# Interface mutations in an antibody Fv designed against a copper-binding protein

## The starting interface

The starting design is an antibody Fv directed at a copper-binding protein from unclassified Candidatus Rokubacteria, possibly a single domain of it.

Target: MVRPAAYEVRGEVVARAAPDLLLIRHQAVTALGMGAMEMMAVRGAPATLDAAHVSPGDRVRLAVRATGDEISLVWIERER

Starting design: VH: EVTLKESGPALVKPTQTLTLTCTFSGFSLDKSLVGVGWIRQPPGKALEWLANIYIADIKKYNPSLKNRLTISKDTSKNQVVLTMTNMDPVDTATYYCARILGNYFAVWGQGTMVTVSS VL: DIQMTQSPSSLSASVGDRVTITCLASEDIYGSLAWYQQKPGKAPKLLIYAADKLQSGVPSRFSGSGSGTDYTLTISSLQPEDFATYYCQQLVYSPYTFGGGTKVEIK

Predicted complex (target, then binder):
């Protein structure tokens, strides 16, 4: 089983669209072939997202993996 | 295998509402990178993006057509529906639905030609 | 809106030629650009995503490059099946606009 590489993303929280789904307006992530985007949907464990205490408008730094059709959260931190 | 197929009327009269259905297989709209979009192409002209729908019922519309377009989904039927009101002969085009992966249109349906005339 | 200006609008080339098509964005699109191939009567087919990534199943003679506002699709050795119209599309900001297309004709 091959683990996909994790990539660091900086962006702004748009919304928490579901207990396990976070929407981010992000800066470019060239390694994933992603330019700056209006929105990226990130799937994460509800407990991890709860612990992050993020709200719309918050700036965040997060690590993600692209696995098949999903972008999955590895970690997330609120920035000031 | 991912497939998409457009269905709807081939002929619509001016002022009528067009309803197009995209029926797809091989993927689901509950994945974070996946969406379905609609694009049209008038005969002999360039492609024009219309609307996208994603997970959590997130929708995006071409601003120039926003007041005429509605996109919706039925995940139980693997369908996406596009409605466009007040059709005009300039809306004559081939209409495509396509699977969005990330932010690009990875797989397209074969298209359906819609002619708007009296 | 971001305008995508594609050039040339058409070209003729011989099998084996190196073909270059350009796409200019009216503002920075941060590499969020796709290239599509469309043959007459057929749907577009994704060739290149994220400016320079080759879509699965696309022959390696196709390549993409560029950054900022300037992007290029290259066919290193044109084949008869490459007779088509090529479109770029920016995917950074709504509306997700396409270029006007480049028709490639085989001599």
């Amino acid at each position: 089983m091959v683990r996909p590489a994790a990539y660091e993303v900086r962006g702004e929280v748009v919304a928490r669209a579901a207990p396990d789904l976070l929407l981010i307006r992000h800066q470019a992530v060239t390694a994933l072939g992603m330019g700056a985007m209006e929105m990226m949907a990130v799937r994460g464990a509800p407990a991890t997202l709860d612990a992050a205490h993020v709200s719309p408008g918050d700036r965040v730094r997060l690590a993600v993996r692209a696995t098949g059709d999903e972008i999955s959260l590895v970690w997330i931190e609120r920035e000031r | 295998e991912v497939t998409l197929k457009e269905s709807g009327p081939a002929l619509v009269k001016p002022t009528q509402t067009l309803t197009l259905t995209c029926t797809f297989s091989g993927f689901s709209l509950d994945k974070s990178l996946v969406g379905v979009g609609w694009i049209r192409q008038p005969p002999g002209k360039a492609l024009e993006w219309l609307a996208n729908i994603y997970i959590a019922d997130i929708k995006k519309y071409n601003p120039s057509l926003k007041n005429r377009l509605t996109i919706s989904k039925d995940t139980s039927k693997n369908q996406v529906v596009l409605t466009m009101t007040n059709m005009d002969p300039v809306d004559t085009a081939t209409y495509y639905c396509a699977r969005i992966l990330g932010n690009y249109f990875a797989v397209w349906g074969q298209g359906t030609m819609v002619t708007v005339s009296s | 809106d971001i305008q995508m200006t594609q050039s040339p609008s058409s070209l003729s080339a011989s099998v084996g030629d190196r073909v270059t098509i350009t796409c200019l964005a009216s503002e920075d699109i941060y590499g969020s650009l796709a290239w599509y191939q469309q043959k007459p009567g057929k749907a577009p087919k994704l060739l290149i995503y994220a400016a320079d990534k080759l879509q699965s199943g696309v022959p390696s003679r196709f390549s993409g490059s560029g950054s900022g506002t300037d992007y290029t699709l290259t066919i290193s050795s044109l084949q008869p099946e490459d007779f088509a119209t090529y479109y770029c599309q920016q995917l950074v900001y709504s509306p997700y606009t396409f270029g006007g297309g480049t028709k490639v004709e085989i001599k």

All structures and effects on binding come from computational prediction, not measurement. Residues are numbered sequentially along each chain.

VH CDR1 lies against the target's Asp69, Glu70 and Ile71 and reaches its Ala41 and Arg43. VH CDR2 covers a hydrophobic patch of target Leu21, Leu23 and Met39. Salt bridges join VH Lys60 to target Glu38 and VH Arg99 to target Asp69. Each step is compared with the parent sequence, the best design up to that point.

## VH CDR1 and CDR2

Step 1, VH I55V, shortens an isoleucine that rests on target Leu21. The variant scores below the parent sequence and has no reliable pose. The missing carbon may be needed to reach the leucine.

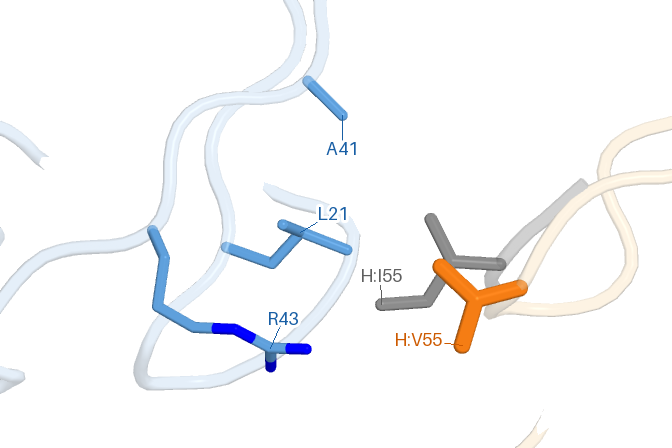
VH I55V is overlaid on the parent pose near target Leu21, with the old side chain gray, the new one orange and target residues blue. Each close-up shows one of several predicted models, with close polar atoms joined by dashes; the discussion ignores those that don't recur across predictions.

Step 2 is VH S32P+L33F. Ser32 touches target Ala41 and hydrogen-bonds to Glu70 and the Ile71 backbone, while Leu33 lies along target Asp69 to Ile71. The pair scores below the parent and cannot be placed with confidence. Proline lacks both a hydroxyl and a backbone NH, though either mutation could be responsible.

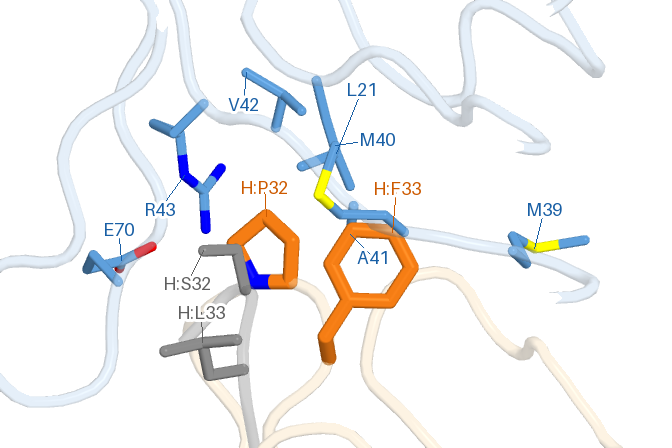
VH S32P+L33F is overlaid on the parent pose near target Ala41, Arg43 and Glu70.

In step 3, VH S32G+I55P replaces the same serine and the isoleucine on target Leu21. This variant scores below the parent, its position uncertain. Lost hydrogen bonds, lost packing or altered loop shapes could each contribute.

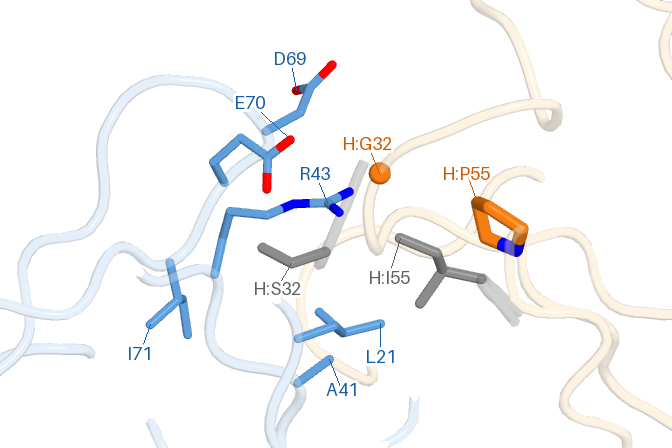
VH S32G+I55P is overlaid on the parent pose near target Leu21, Glu70 and Ile71.

Step 4, VH V34F, enlarges a valine that contacts target Asp69. It scores below the parent. No dependable pose emerges, but the ring may be too large for this space.

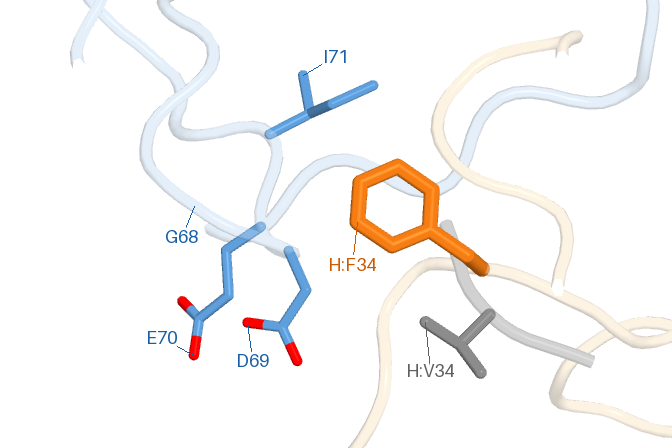
VH V34F is shown with target Gly68 to Ile71.

Step 5 changes the serine bonded to target Glu70 and Ile71 on its own, as VH S32N. The result scores below the parent and lacks a reliable pose. Although polar, the longer amide probably cannot reproduce the hydroxyl's bonding geometry.

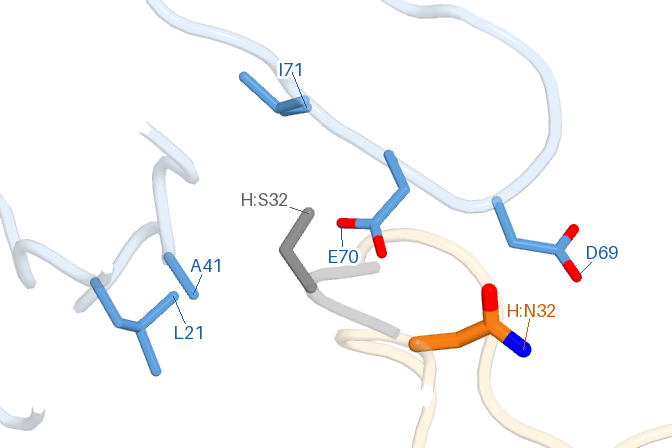
VH S32N is overlaid on the parent pose near target Ala41, Glu70 and Ile71.

## VL CDR3 and the VH loops

Step 6, VL S94L, replaces a serine with no consistent target contact. Leucine scores below the parent, and the pose is unresolved. The contacts do not explain the loss.

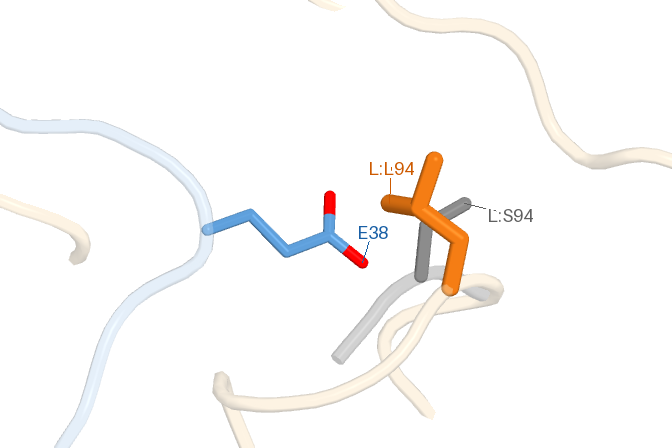
VL S94L is overlaid on the parent pose near target Glu38.

In step 7, VH K31R+S32D alters the lysine lying on target Asp69 and Glu70 together with its hydrogen-bonding neighbour. The combination scores below the parent, without a confident placement. The new aspartate may repel these acidic residues, although its effect is not isolated.

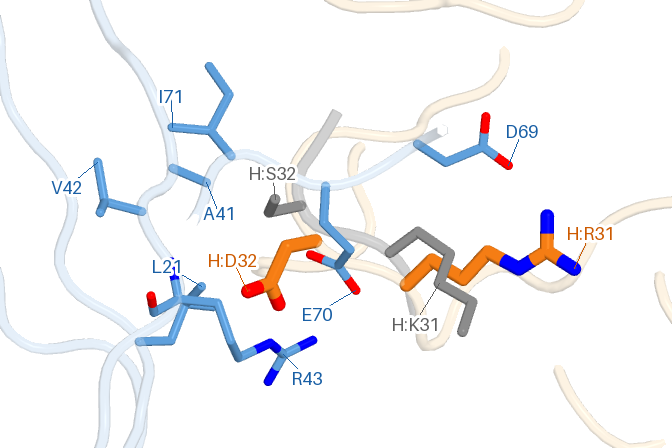
VH K31R+S32D is overlaid on the parent pose near target Arg43, Asp69 and Glu70.

Step 8, VL Y93K, replaces a tyrosine that makes no consistent target contact. It scores above the parent sequence and is carried forward. Lysine makes no stable contact either, so longer-range attraction to target Glu38 is only a possible explanation.

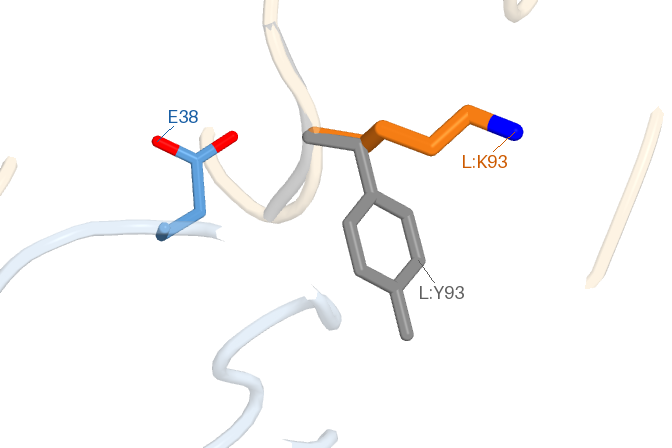
VL Y93K is shown near target Glu38, with the previous binder overlaid on the new pose.

Step 9 is VH K31H+I58F. Lys31 contacts target Asp69, and Ile58 sits on target Leu23, Met39 and Ala41. The pair scores far below the parent and yields no trustworthy pose. Either ring might fit poorly where an aliphatic chain sits.

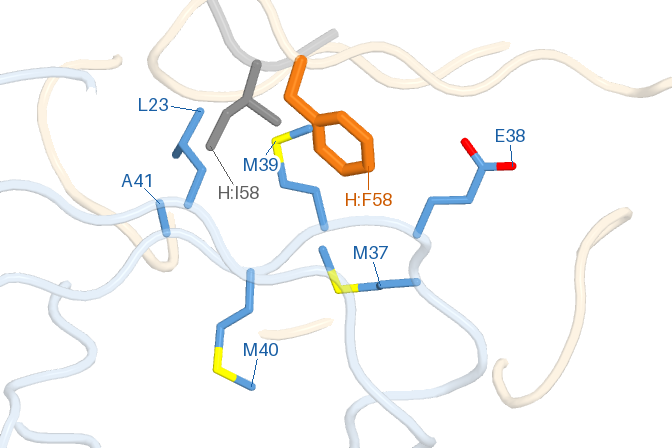
VH I58F is shown with target Leu23, Met39 and Ala41.

## VL CDR1

Step 10, VL Y30D+S32M, changes a tyrosine resting on target Thr30 and a serine that grazes target Gly33. The variant scores above the parent, and both mutations are kept. VL Asp30 retains the Thr30 contact and adds a hydrogen bond, while VL Met32 lies against Gly33. Either interaction could account for the gain.

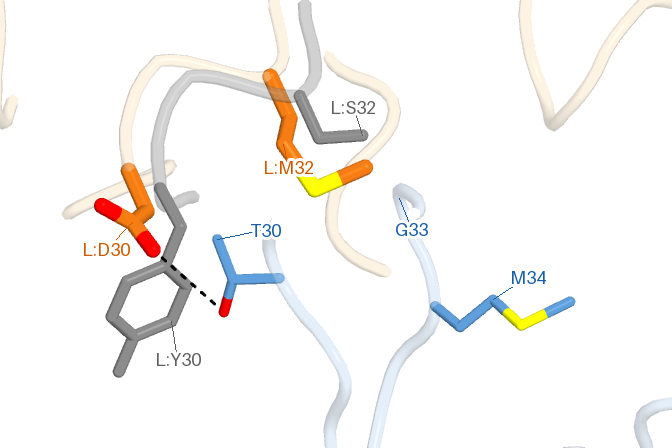
VL Y30D+S32M is shown with target Thr30, Gly33 and Met34.

## VH CDR1 and the target's acidic turn

Step 11, VH V34K, puts a positive charge in place of the valine against target Asp69. It scores far below the parent, with no reliable pose. Together with V34F, this suggests that compact size matters more here than complementary charge.

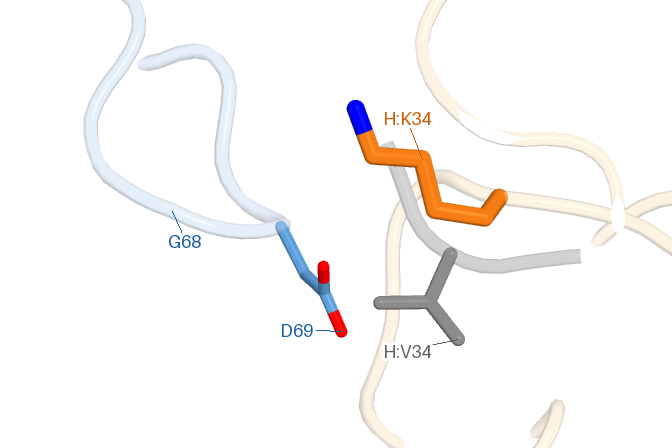
VH V34K is shown with target Gly68 and Asp69.

Step 12 is VH L33S. The leucine touches target Asp69 and Ile71 and shares a backbone hydrogen bond with Asp69. Serine scores far below the parent and leaves the pose uncertain, probably because it offers too little nonpolar surface.

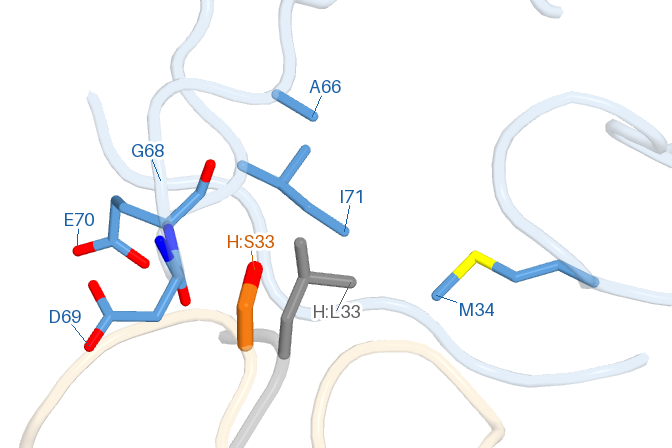
VH L33S is overlaid on the parent pose near target Asp69 and Ile71.

In step 13, VH L33R replaces the same leucine. The variant scores about level with the parent and is not retained. Arginine keeps the backbone bond, contacts target Ala66 and Asp69 to Ile71, and hydrogen-bonds to the Gly68 backbone. VH Asn103 also gains a bond to the backbone of target Leu32. Arginine's long aliphatic stem plausibly stands in for leucine, while the extra bonds bring no net predicted benefit.

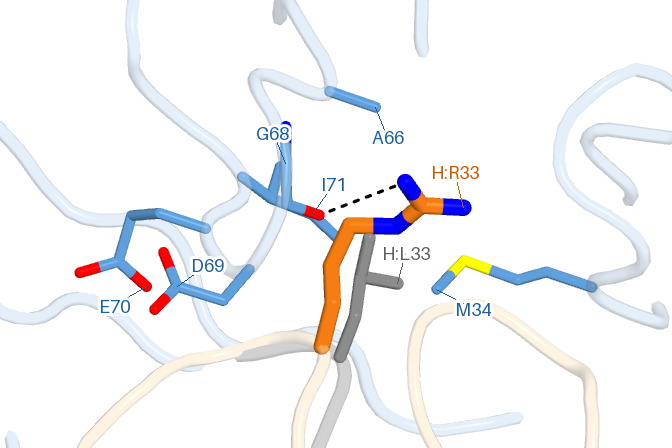
VH L33R is shown with target Ala66, Gly68, Asp69 and Ile71.

Step 14, VH K31N, replaces only the lysine on target Asp69 and Glu70. Asparagine scores far below the parent, and the complex is poorly defined. A long, positive side chain likely suits these acidic neighbours better than a short, neutral one.

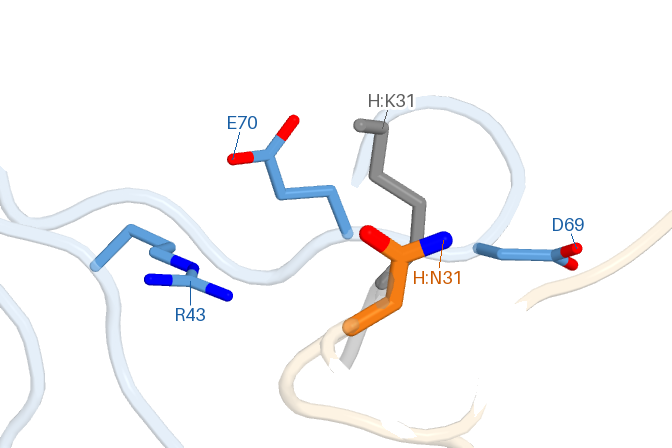
VH K31N is shown with target Arg43, Asp69 and Glu70.

Step 15, VH K31T+S32P, changes that lysine and the serine, which now hydrogen-bonds to target Ala41, Asp69 and Glu70. Together they score far below the parent. Threonine touches target Glu70, and proline lies on target Ala41 to Arg43 with none of the serine's bonds. VH Leu33 gains contact with target Met34, while VH Ala56 leaves target Leu23. Both the lost charge and the lost bonds may matter.

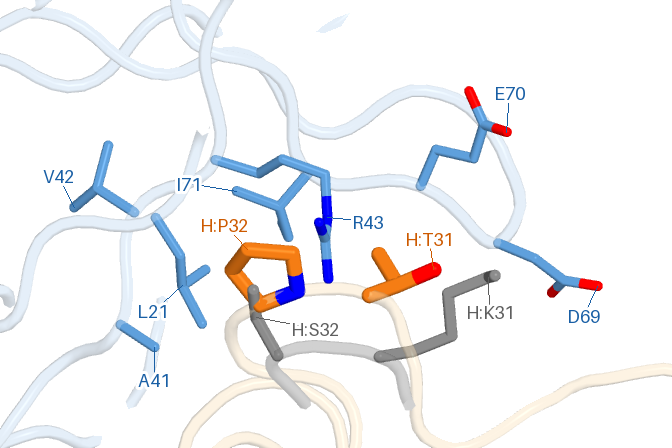
VH K31T+S32P is shown with target Ala41, Val42, Arg43 and Glu70.

Step 16, VH S32T, exchanges the same hydrogen-bonding serine alone. It scores above the parent sequence and replaces it. Threonine touches target Ala41 and bonds to Glu70 and the Ile71 backbone. It preserves the hydroxyl, and its added methyl may improve packing or steady the loop.

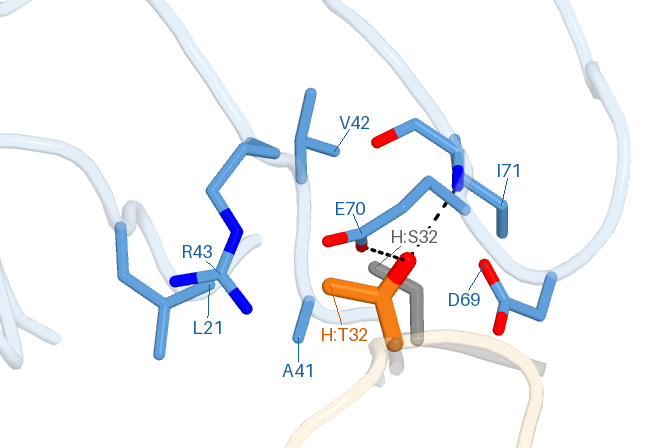
VH S32T is shown with target Ala41, Glu70 and Ile71.

## VL CDR1 and CDR3

Step 17, VL M32S, restores the starting residue in place of a methionine that now only brushes target Leu32. The variant scores above the parent and is carried forward. The pose shifts, with serine touching target Gly35 and hydrogen-bonding to the Ala36 backbone. VH Thr32 gains packing against target Arg43 and Glu70, and VH Tyr54 against target Met39. VH Lys31 loses target Glu70, and VH Ala56 loses target Leu23.

The smaller side chain may let VL settle against the target loop. This also suggests that Y30D supplies the gain in step 10, though the backgrounds differ.

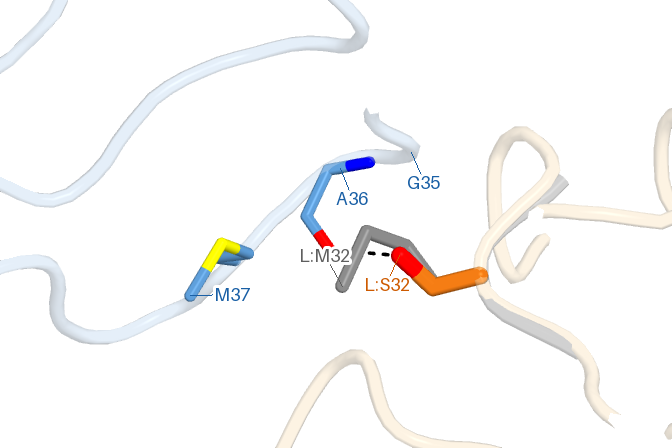
VL M32S is shown near target Gly35, Ala36 and Met37, with the previous binder overlaid on the new pose.

Step 18 is VL K93H+S94K. Lys93 now rests against target Glu38, and the Ser94 backbone hydrogen-bonds to it. The pair scores below the parent. Histidine makes no consistent contact, and the new lysine only grazes Glu38. The packing that VH Thr32 and Tyr54 gain in step 17 disappears, while VH Lys31 regains target Glu70. The hold on Glu38 may therefore help to position both chains.

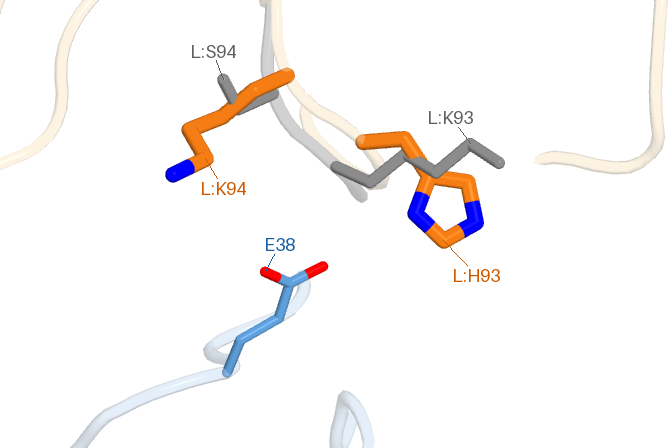
VL K93H+S94K is shown near target Glu38, with the previous binder overlaid on the new pose.

## The complete interface

The best design comes from step 17 and carries VH S32T and VL Y30D+Y93K. It scores far above the starting design, and its interface is predicted with confidence.

Final design: VH: EVTLKESGPALVKPTQTLTLTCTFSGFSLDKTLVGVGWIRQPPGKALEWLANIYIADIKKYNPSLKNRLTISKDTSKNQVVLTMTNMDPVDTATYYCARILGNYFAVWGQGTMVTVSS VL: DIQMTQSPSSLSASVGDRVTITCLASEDIDGSLAWYQQKPGKAPKLLIYAADKLQSGVPSRFSGSGSGTDYTLTISSLQPEDFATYYCQQLVKSPYTFGGGTKVEIK

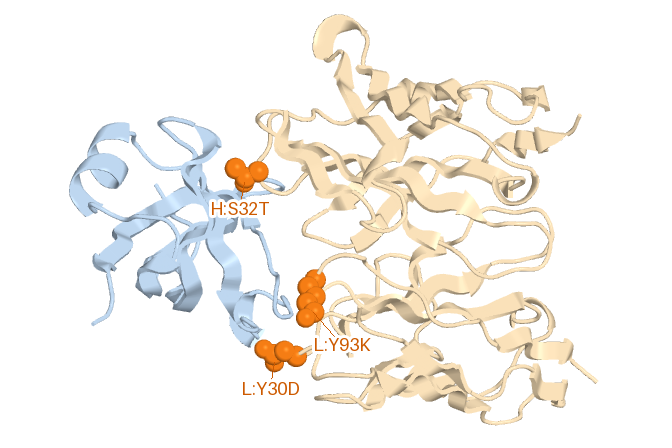
The final complex is shown with the target pale blue, the binder pale orange and side chains that differ from the start as orange spheres.

Against target Asp69 to Ile71, the predictions favor a closely fitted VH CDR1: lysine at 31, a small hydroxyl-bearing residue at 32 (preferably threonine), leucine or another long aliphatic stem at 33, and compact valine at 34. On the hydrophobic patch they favor VH Ile55 and, less certainly, VH Ile58.

Along the target loop from Gly35 to Glu38, they favor VL Asp30 and Ser32, both hydrogen-bonded to the target's Ala36 backbone, and VL Lys93 beside target Glu38. That glutamate also forms a salt bridge with VH Lys60 and hydrogen bonds with VL Val92, Ser94 and Tyr96.

The predictions disfavor removing the charge at VH 31 or the hydroxyl at VH 32, shortening VH 33 or 55, and placing large side chains at VH 34, VL 32 or VL 94.